Interviewer: The target is dynein light chain roadblock-type 2 from Nile tilapia, and the binder is an antibody Fv.

Target: MFLVEQGEEVEAQMKRIEATKGVIGTLVVDPDGVPIRSTLDQSMTLQYAGQLRQLVILARSAVRDIDPQNDLSALRVRSKSNEIIVVTENNYLVIGIQKLPEPDISMSREVGVLAVLQHPFLSA

Starting design: VH: QVQLQQSGAELVRPGTSVKISCKASGYTFTFILIGWVKQRPGHGLEWIGDIILGSGYINYNEKFKGKATLTADTSSSTAYMQLSSLTSEDSAVYFCATDGQTFAYWGQGTTLTVSS VL: DIQMTQSSSSFSVSLGDRTTITCKASEDIYNTLAWFQQKPGNAPRLLISGASKLQTGVPSRFSGSGSGKDYTLSITSLQTEDVATYYCQQSLGLSRTFGGGTKLEIK

Modelled complex:
């Protein structure tokens, strides 16, 4: 059941993701792992929902194991062609798929998301 | 095979309402996005909104808020579109379409004629 | 909202010729572009998704290209069955906008 209060917070996160430049797909997954909104075809919806739910579970566990006073609020997964943005809201997953610009992010960029992610683990 | 079957043609008077149905079959899942598209004679295609069967989640084209109301019956895999306060500008063929944002599968269309 | 412009509303083409149809978006749509074919009395048929991905069952004489704001549908060796109206559609985010359509006719 999509509650009015929880729906308002999820809707706000979804609007934020949709407003992000380059977002080409969105998906919302409820606390039971069921997709309740998707711009993707049925096969891709189920694949993204299942895979990302498992990844969020592991990421949340890692964050809490490192600092029990902390919790996962968002997860970003960068691949060759896109970045998957997962925001957790009231145990819902609000998911965006962002197509990245063709040029490599090693250039100095004014887009904060890309600049933040360009070298998180490269010098380690 | 995914198939979409729409209700038949409608001839109605101005100021009334009409409800068009779109029944989905051939899916293996209960969460199906159904989009609705308007096509007037001599005009192009215009997206009205999407509804997800199962959850009932809806996304409207702002132009059609107040004109179109999307609903669903998940147990029968049927989406509905109600058009209200009909005018001659609502005379069109209305399509439902599916498989996410690609719209790979389309219903046969429902012709609506609004005439006094 | 994003506007999709097909500059030619119609044109005549000889059988066997190569034909291109263009579609311009008012802003970058990140290849969230589809091409549809529609014949009178029928529903639209998806030909190409993701700007260039040919759908199953669509003849290989159809191809799509482009990026950013500018997209093209190409038909090589035009056949009589290709006479139709062609629409582009953007689907960035959750909005959808169709182009005005381009009708192909036989000379």

H: and L: mark the binder's heavy and light chains, each numbered sequentially. How does this design sit?

Designer: It has no reliable placement, so none of its residues can be assigned a contact. All structures and binding outcomes here are computed, not measured.

Interviewer: H:F29S/H:I52V/L:L92K trims hydrophobic side chains in CDR-H1 and CDR-H2 and puts a charge in CDR-L3. How is binding affected?

Designer: Negatively, in the prediction. The mutant is also unplaced, so contacts can't explain the decline. The start remains the best design so far.

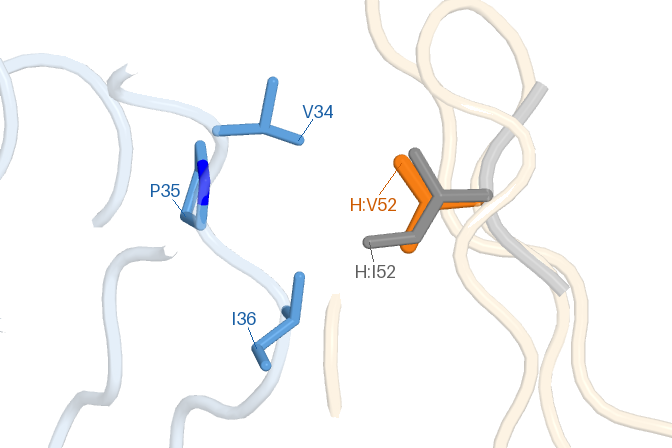
H:I52V near the target's V34, P35 and I36, with the old binder overlaid on the new pose (old side chain gray, new orange, target blue). Throughout, dashed lines are the polar contacts of just the one model drawn; a bond that most other predictions lack is treated as absent in the text.

Interviewer: H:I58K/H:A104R/L:S91G adds positive charges in CDR-H2 and CDR-H3 and removes a CDR-L3 hydroxyl, all at positions without known partners. Is binding lost?

Designer: No, predicted binding is roughly preserved. No dependable pose emerges, and the start is kept.

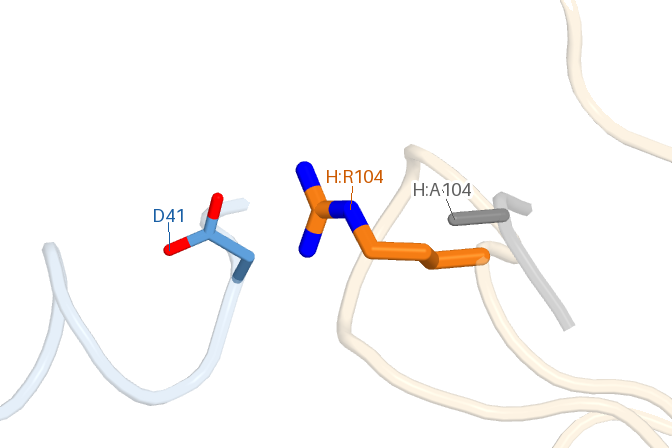
H:A104R with the target's D41.

Interviewer: H:Y57N/L:Y30D swaps unplaced tyrosines in CDR-H2 and CDR-L1 for small polar residues. Is that favourable or unfavourable?

Designer: Unfavourable, as modelled, with the pose still uncertain. Losing broad aromatic surfaces may hurt, though I can't separate the replacements.

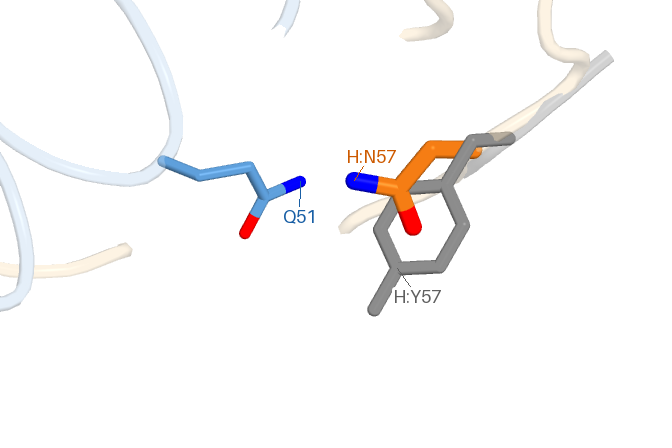
H:Y57N and the target's Q51, with the old binder overlaid.

Interviewer: What does H:Q101F, trading a CDR-H3 amide for an aromatic ring, do to binding?

Designer: It lowers predicted binding. Phenylalanine gives up side-chain hydrogen bonding, but without a pose I can't name a lost partner.

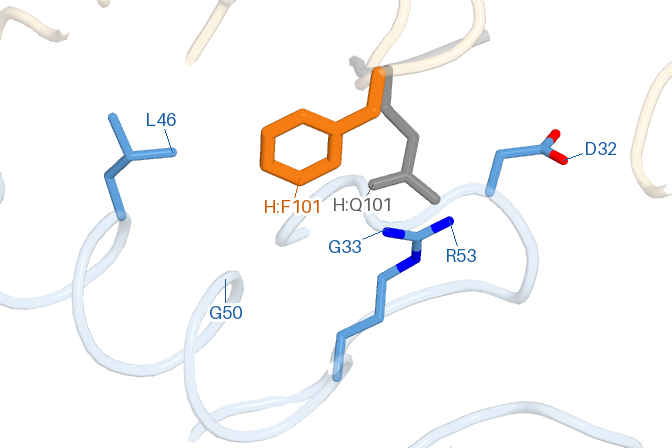
H:Q101F near the target's D32, L46 and R53, with the old binder overlaid.

Interviewer: H:F29S/H:Q101N keeps that amide on a shorter side chain and removes the CDR-H1 ring. Is binding lost?

Designer: Yes, computed binding declines. The mutant finds no settled position, and either replacement could be responsible.

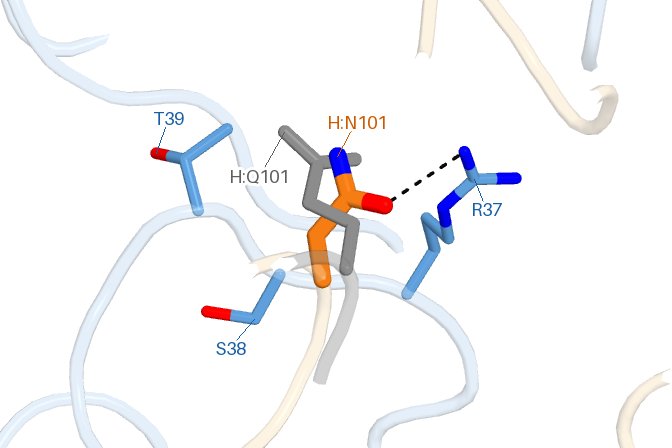
H:Q101N beside the target's R37, S38 and T39, with the old binder overlaid.

Interviewer: Is L:Y30V alone, putting a small branched residue in CDR-L1, favourable or unfavourable?

Designer: Unfavourable in the model. Tyrosine appears preferable to valine here, although no reliable contacts show why.

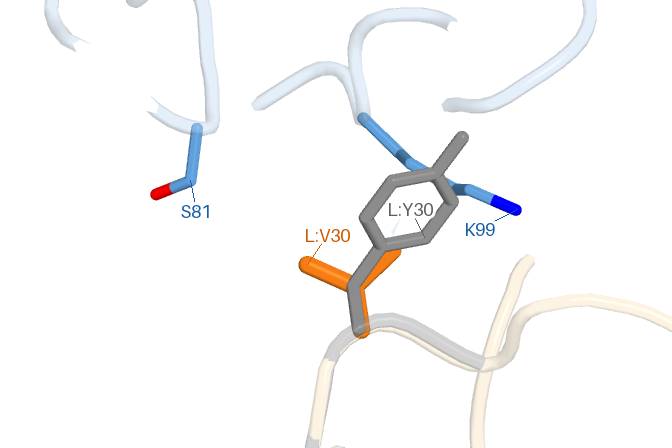
L:Y30V with the target's S81 and K99, the old binder overlaid.

Interviewer: H:G100A adds a methyl group to CDR-H3. How does binding respond?

Designer: Negatively, by prediction, and it remains unplaced. Glycine allows backbone shapes that alanine resists, so the loop may need that freedom.

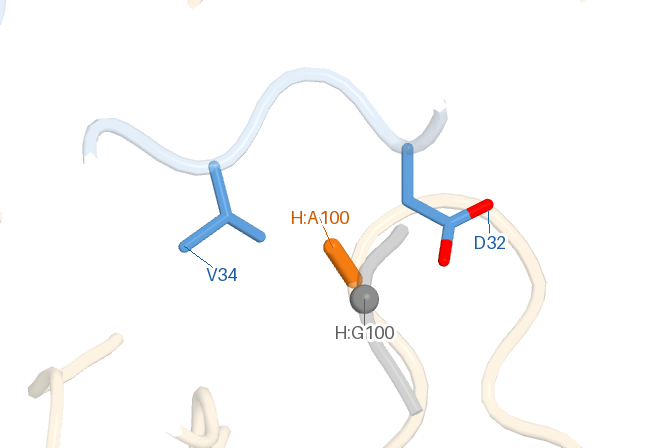
H:G100A near the target's D32 and V34, with the old binder overlaid.

Interviewer: Next door, H:D99E lengthens an acidic side chain. Does that cost binding?

Designer: Yes, it is expected to weaken. The charge is unchanged, so length may matter, but no trustworthy pose supports that.

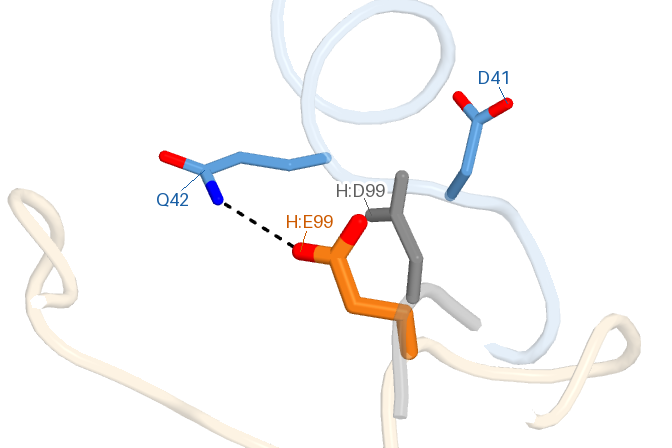
H:D99E with the target's D41 and Q42.

Interviewer: Would you call H:L33V, in CDR-H1, favourable or unfavourable?

Designer: Unfavourable, computationally. Valine has less reach and branches closer to the backbone, but the placement is too uncertain to say which matters.

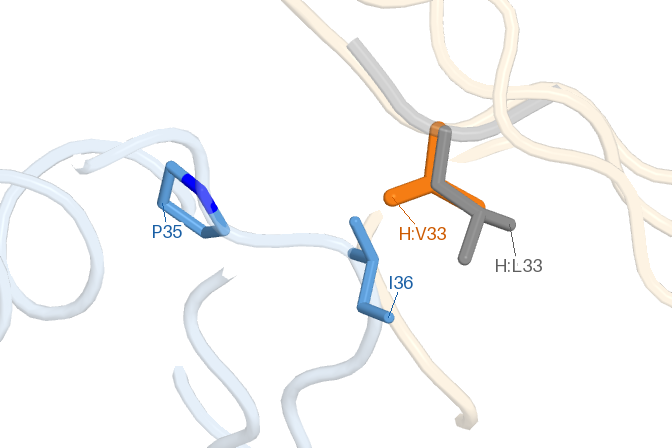
H:L33V near the target's P35 and I36, with the old binder overlaid.

Interviewer: H:F29S/H:I52F/H:D99T removes a ring from CDR-H1, adds one to CDR-H2 and neutralises a CDR-H3 charge. How is binding affected?

Designer: Negatively, the prediction says, again without a firm pose. Every mutant carrying H:F29S has declined, but it always comes with other replacements.

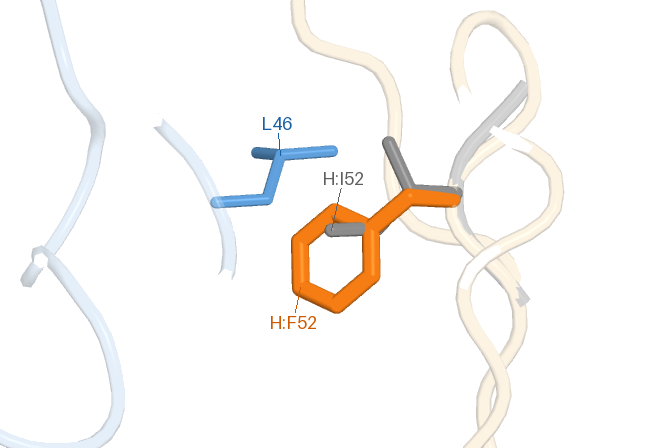
H:I52F and the target's L46, with the old binder overlaid.

Interviewer: L:Y30E/L:T32V makes CDR-L1 more acidic and removes the threonine's hydroxyl. Is binding lost?

Designer: Yes, modelled binding falls, with no contacts to interpret. That fits a preference for L:Y30, though only the valine mutant isolates that position.

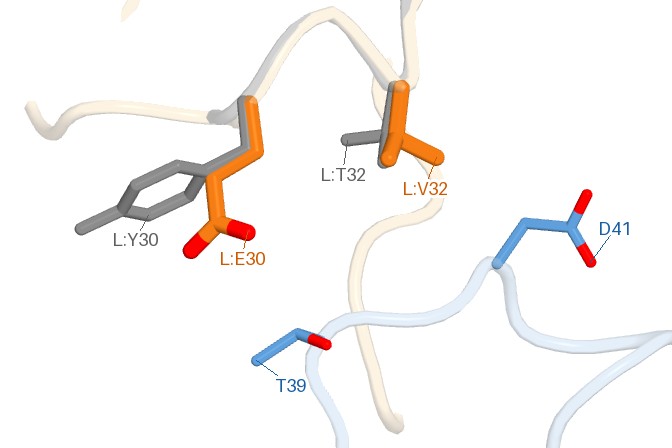
L:Y30E/L:T32V near the target's T39 and D41, with the old binder overlaid.

Interviewer: L:T32Y/L:G93V adds bulk to CDR-L1 and CDR-L3. Favourable or unfavourable?

Designer: It is predicted to be unfavourable. With no settled pose, the cause is unclear. The start is still the best design so far.

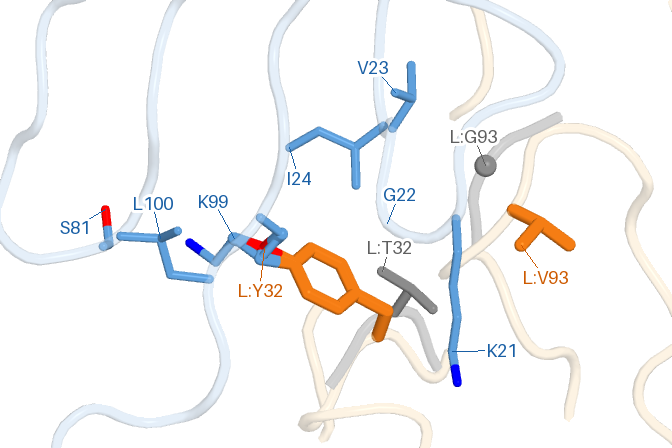
L:T32Y/L:G93V near the target's K21 to I24, K99 and L100, with the old binder overlaid.

Interviewer: H:A104R/L:S91G repeats an earlier mutant without H:I58K. Neither old residue has a known partner. How is binding affected?

Designer: Positively, in the prediction, and this becomes the best design so far. The binder now has a credible pose, with H:R104 forming a salt bridge to the target's D41. L:G91 makes no consistent contact.

The charge pair plausibly anchors CDR-H3, but the glycine could help by reshaping CDR-L3, so neither gets sole credit. Since the earlier mutant is about neutral, H:I58K appears to cancel the benefit.

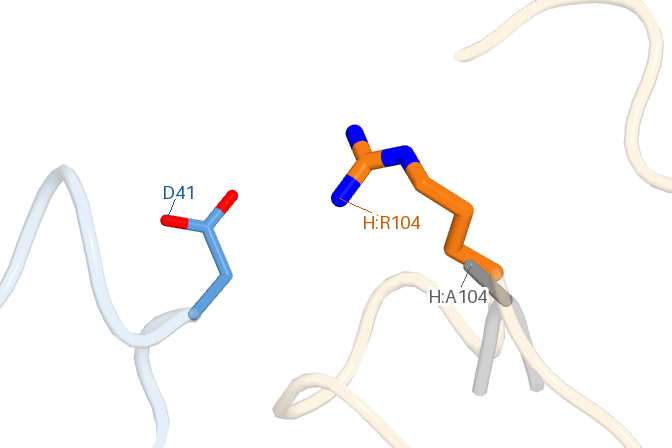
H:A104R and the target's D41.

Interviewer: On that background comes H:G54W/H:Q101N/L:G93N. What do the old residues touch?

Designer: H:G54, in CDR-H2, has no steady partner. H:Q101 hydrogen-bonds to the backbone of the target's I24. It also packs against the target's T39, bonding to it through both side chain and backbone. L:G93 makes a backbone hydrogen bond with the target's V23.

Interviewer: Is binding lost?

Designer: No, there is a large predicted gain, and all three are carried forward. H:W54 just grazes the target's I36. H:N101 keeps the glutamine's contacts except the side-chain bond to T39. L:N93 keeps the V23 bond and adds one to the backbone of the target's G22.

Elsewhere, H:F31 gains a backbone bond with the target's S38, while H:L33 packs against its T39 and H:I52 against its S38. H:F29 leaves the target's Q42, and L:Y30 leaves its G22. Short amides probably suit this exposed backbone, but no replacement is isolated, and H:Q101N also appears in an earlier mutant that declines.

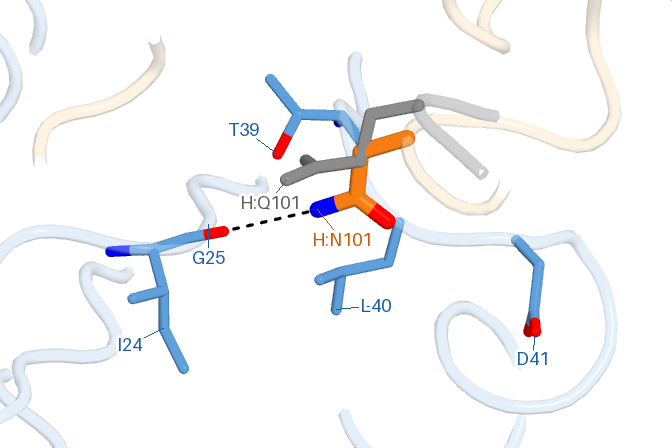
H:Q101N among the target's I24, G25, T39, L40 and D41.

Interviewer: H:S55, in CDR-H2, rests against the target's R37. Is H:S55D favourable or unfavourable?

Designer: Favourable, as computed, making this the best design so far. H:D55 forms a salt bridge with that arginine, and turning a simple contact into a charge pair likely explains the gain.

The surroundings adjust too. H:Y57 gains a hydrogen bond to the target's E18, H:F29 returns to its Q42, and H:I32 meets its T45. Packing is lost between H:I52 and the target's S38, H:Y57 and its T39, and L:T32 and its K99.

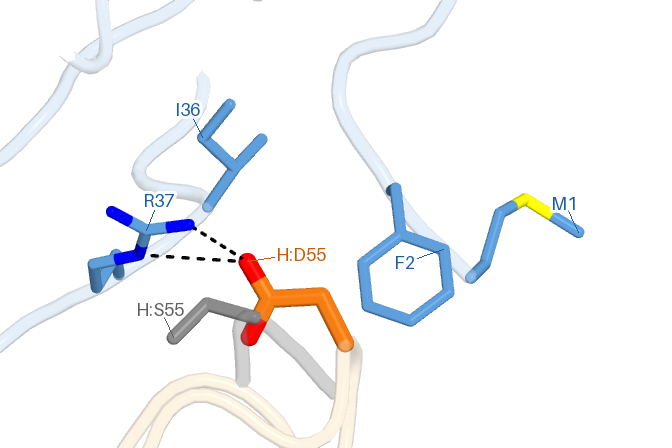
H:S55D with the target's M1, F2, I36 and R37.

Interviewer: H:I52 also packs against the target's R37. How does H:I52Y affect binding?

Designer: Very negatively, in the model, so the isoleucine stays. The tyrosine still touches R37, and now packs against the target's S38 and hydrogen-bonds to its backbone. H:T30 gains a bond to the backbone of the target's P35, and H:F31 gains packing on its R37 and Q42.

However, H:F31 and H:L33 lose their backbone bonds to S38, and H:I32 loses the target's T45. I infer that the larger ring pushes CDR-H1 off the target's strand, and the new contacts don't compensate.

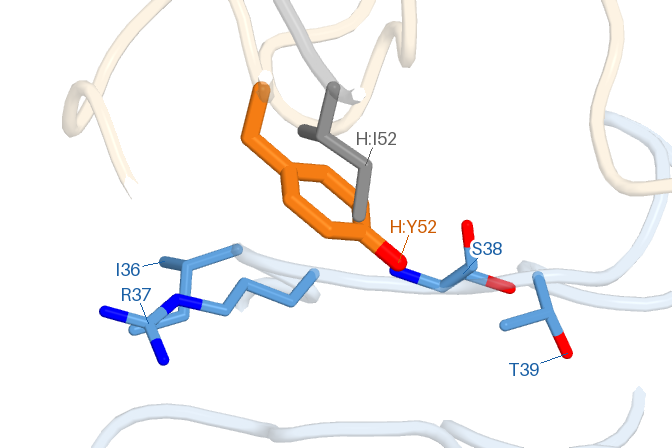
H:I52Y beside the target's I36, R37, S38 and T39.

Interviewer: What do the old residues touch in H:D55R/L:L94F?

Designer: H:D55 holds the salt bridge to the target's R37. L:L94, in CDR-L3, nestles against the target's E18 and V23 through T26, and makes a backbone bond with V23.

Interviewer: Is binding lost?

Designer: Yes, predicted binding drops sharply, and neither replacement is kept. H:R55 loses the bridge and only brushes the target's L3 and V4. L:F94 reaches the target's T39 but loses I24 and the V23 backbone bond. H:F31 picks up the target's R37 and L:Y30 its G22, yet CDR-H1 again loses its S38 backbone bonds and its T45 contact through H:I32.

Repulsion between the arginines and a poor fit for the rigid ring are both plausible, and this mutant can't separate them.

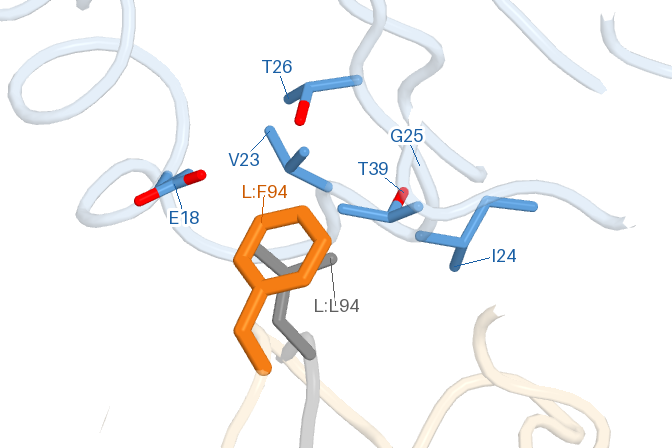
L:L94F among the target's E18, V23 to T26 and T39.

Interviewer: Which design comes out best overall?

Designer: The one carrying H:G54W/H:S55D/H:Q101N/H:A104R/L:S91G/L:G93N. It has a confidently modelled interface and is predicted to bind far better than the start.

Final design: VH: QVQLQQSGAELVRPGTSVKISCKASGYTFTFILIGWVKQRPGHGLEWIGDIILWDGYINYNEKFKGKATLTADTSSSTAYMQLSSLTSEDSAVYFCATDGNTFRYWGQGTTLTVSS VL: DIQMTQSSSSFSVSLGDRTTITCKASEDIYNTLAWFQQKPGNAPRLLISGASKLQTGVPSRFSGSGSGKDYTLSITSLQTEDVATYYCQQGLNLSRTFGGGTKLEIK

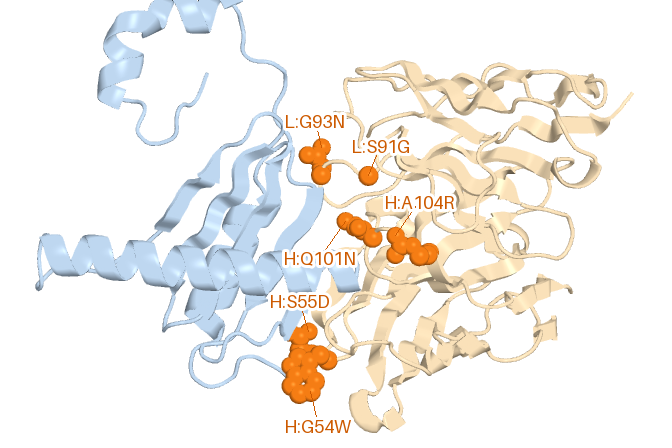
The whole final complex, with the target pale blue, the binder pale orange and side chains that differ from the start as orange spheres.

Interviewer: What does this target want from a binder?

Designer: The predictions favour opposite charges facing the target's R37 and D41, supplied by an acid at H:55 and an arginine at H:104. They also favour backbone hydrogen bonding. H:F31 and H:L33 pair with the target's S38, while the short amides H:N101 and L:N93 reach the backbone of its I24 and T39, and of its G22 and V23, respectively.

Around these, they favour aliphatic side chains at H:52, against the target's R37, and L:94, against its V23 to T26. Aromatics cover other surfaces: H:F31 and H:W54 at the target's I36, H:Y57 at its E18 and R37, and L:Y30 at its K99 to P101.

They disfavour tyrosine at H:52 and, at least in combination, arginine at H:55 with phenylalanine at L:94. Above all, they argue against adding contacts at the cost of CDR-H1's backbone pairing with the target's S38.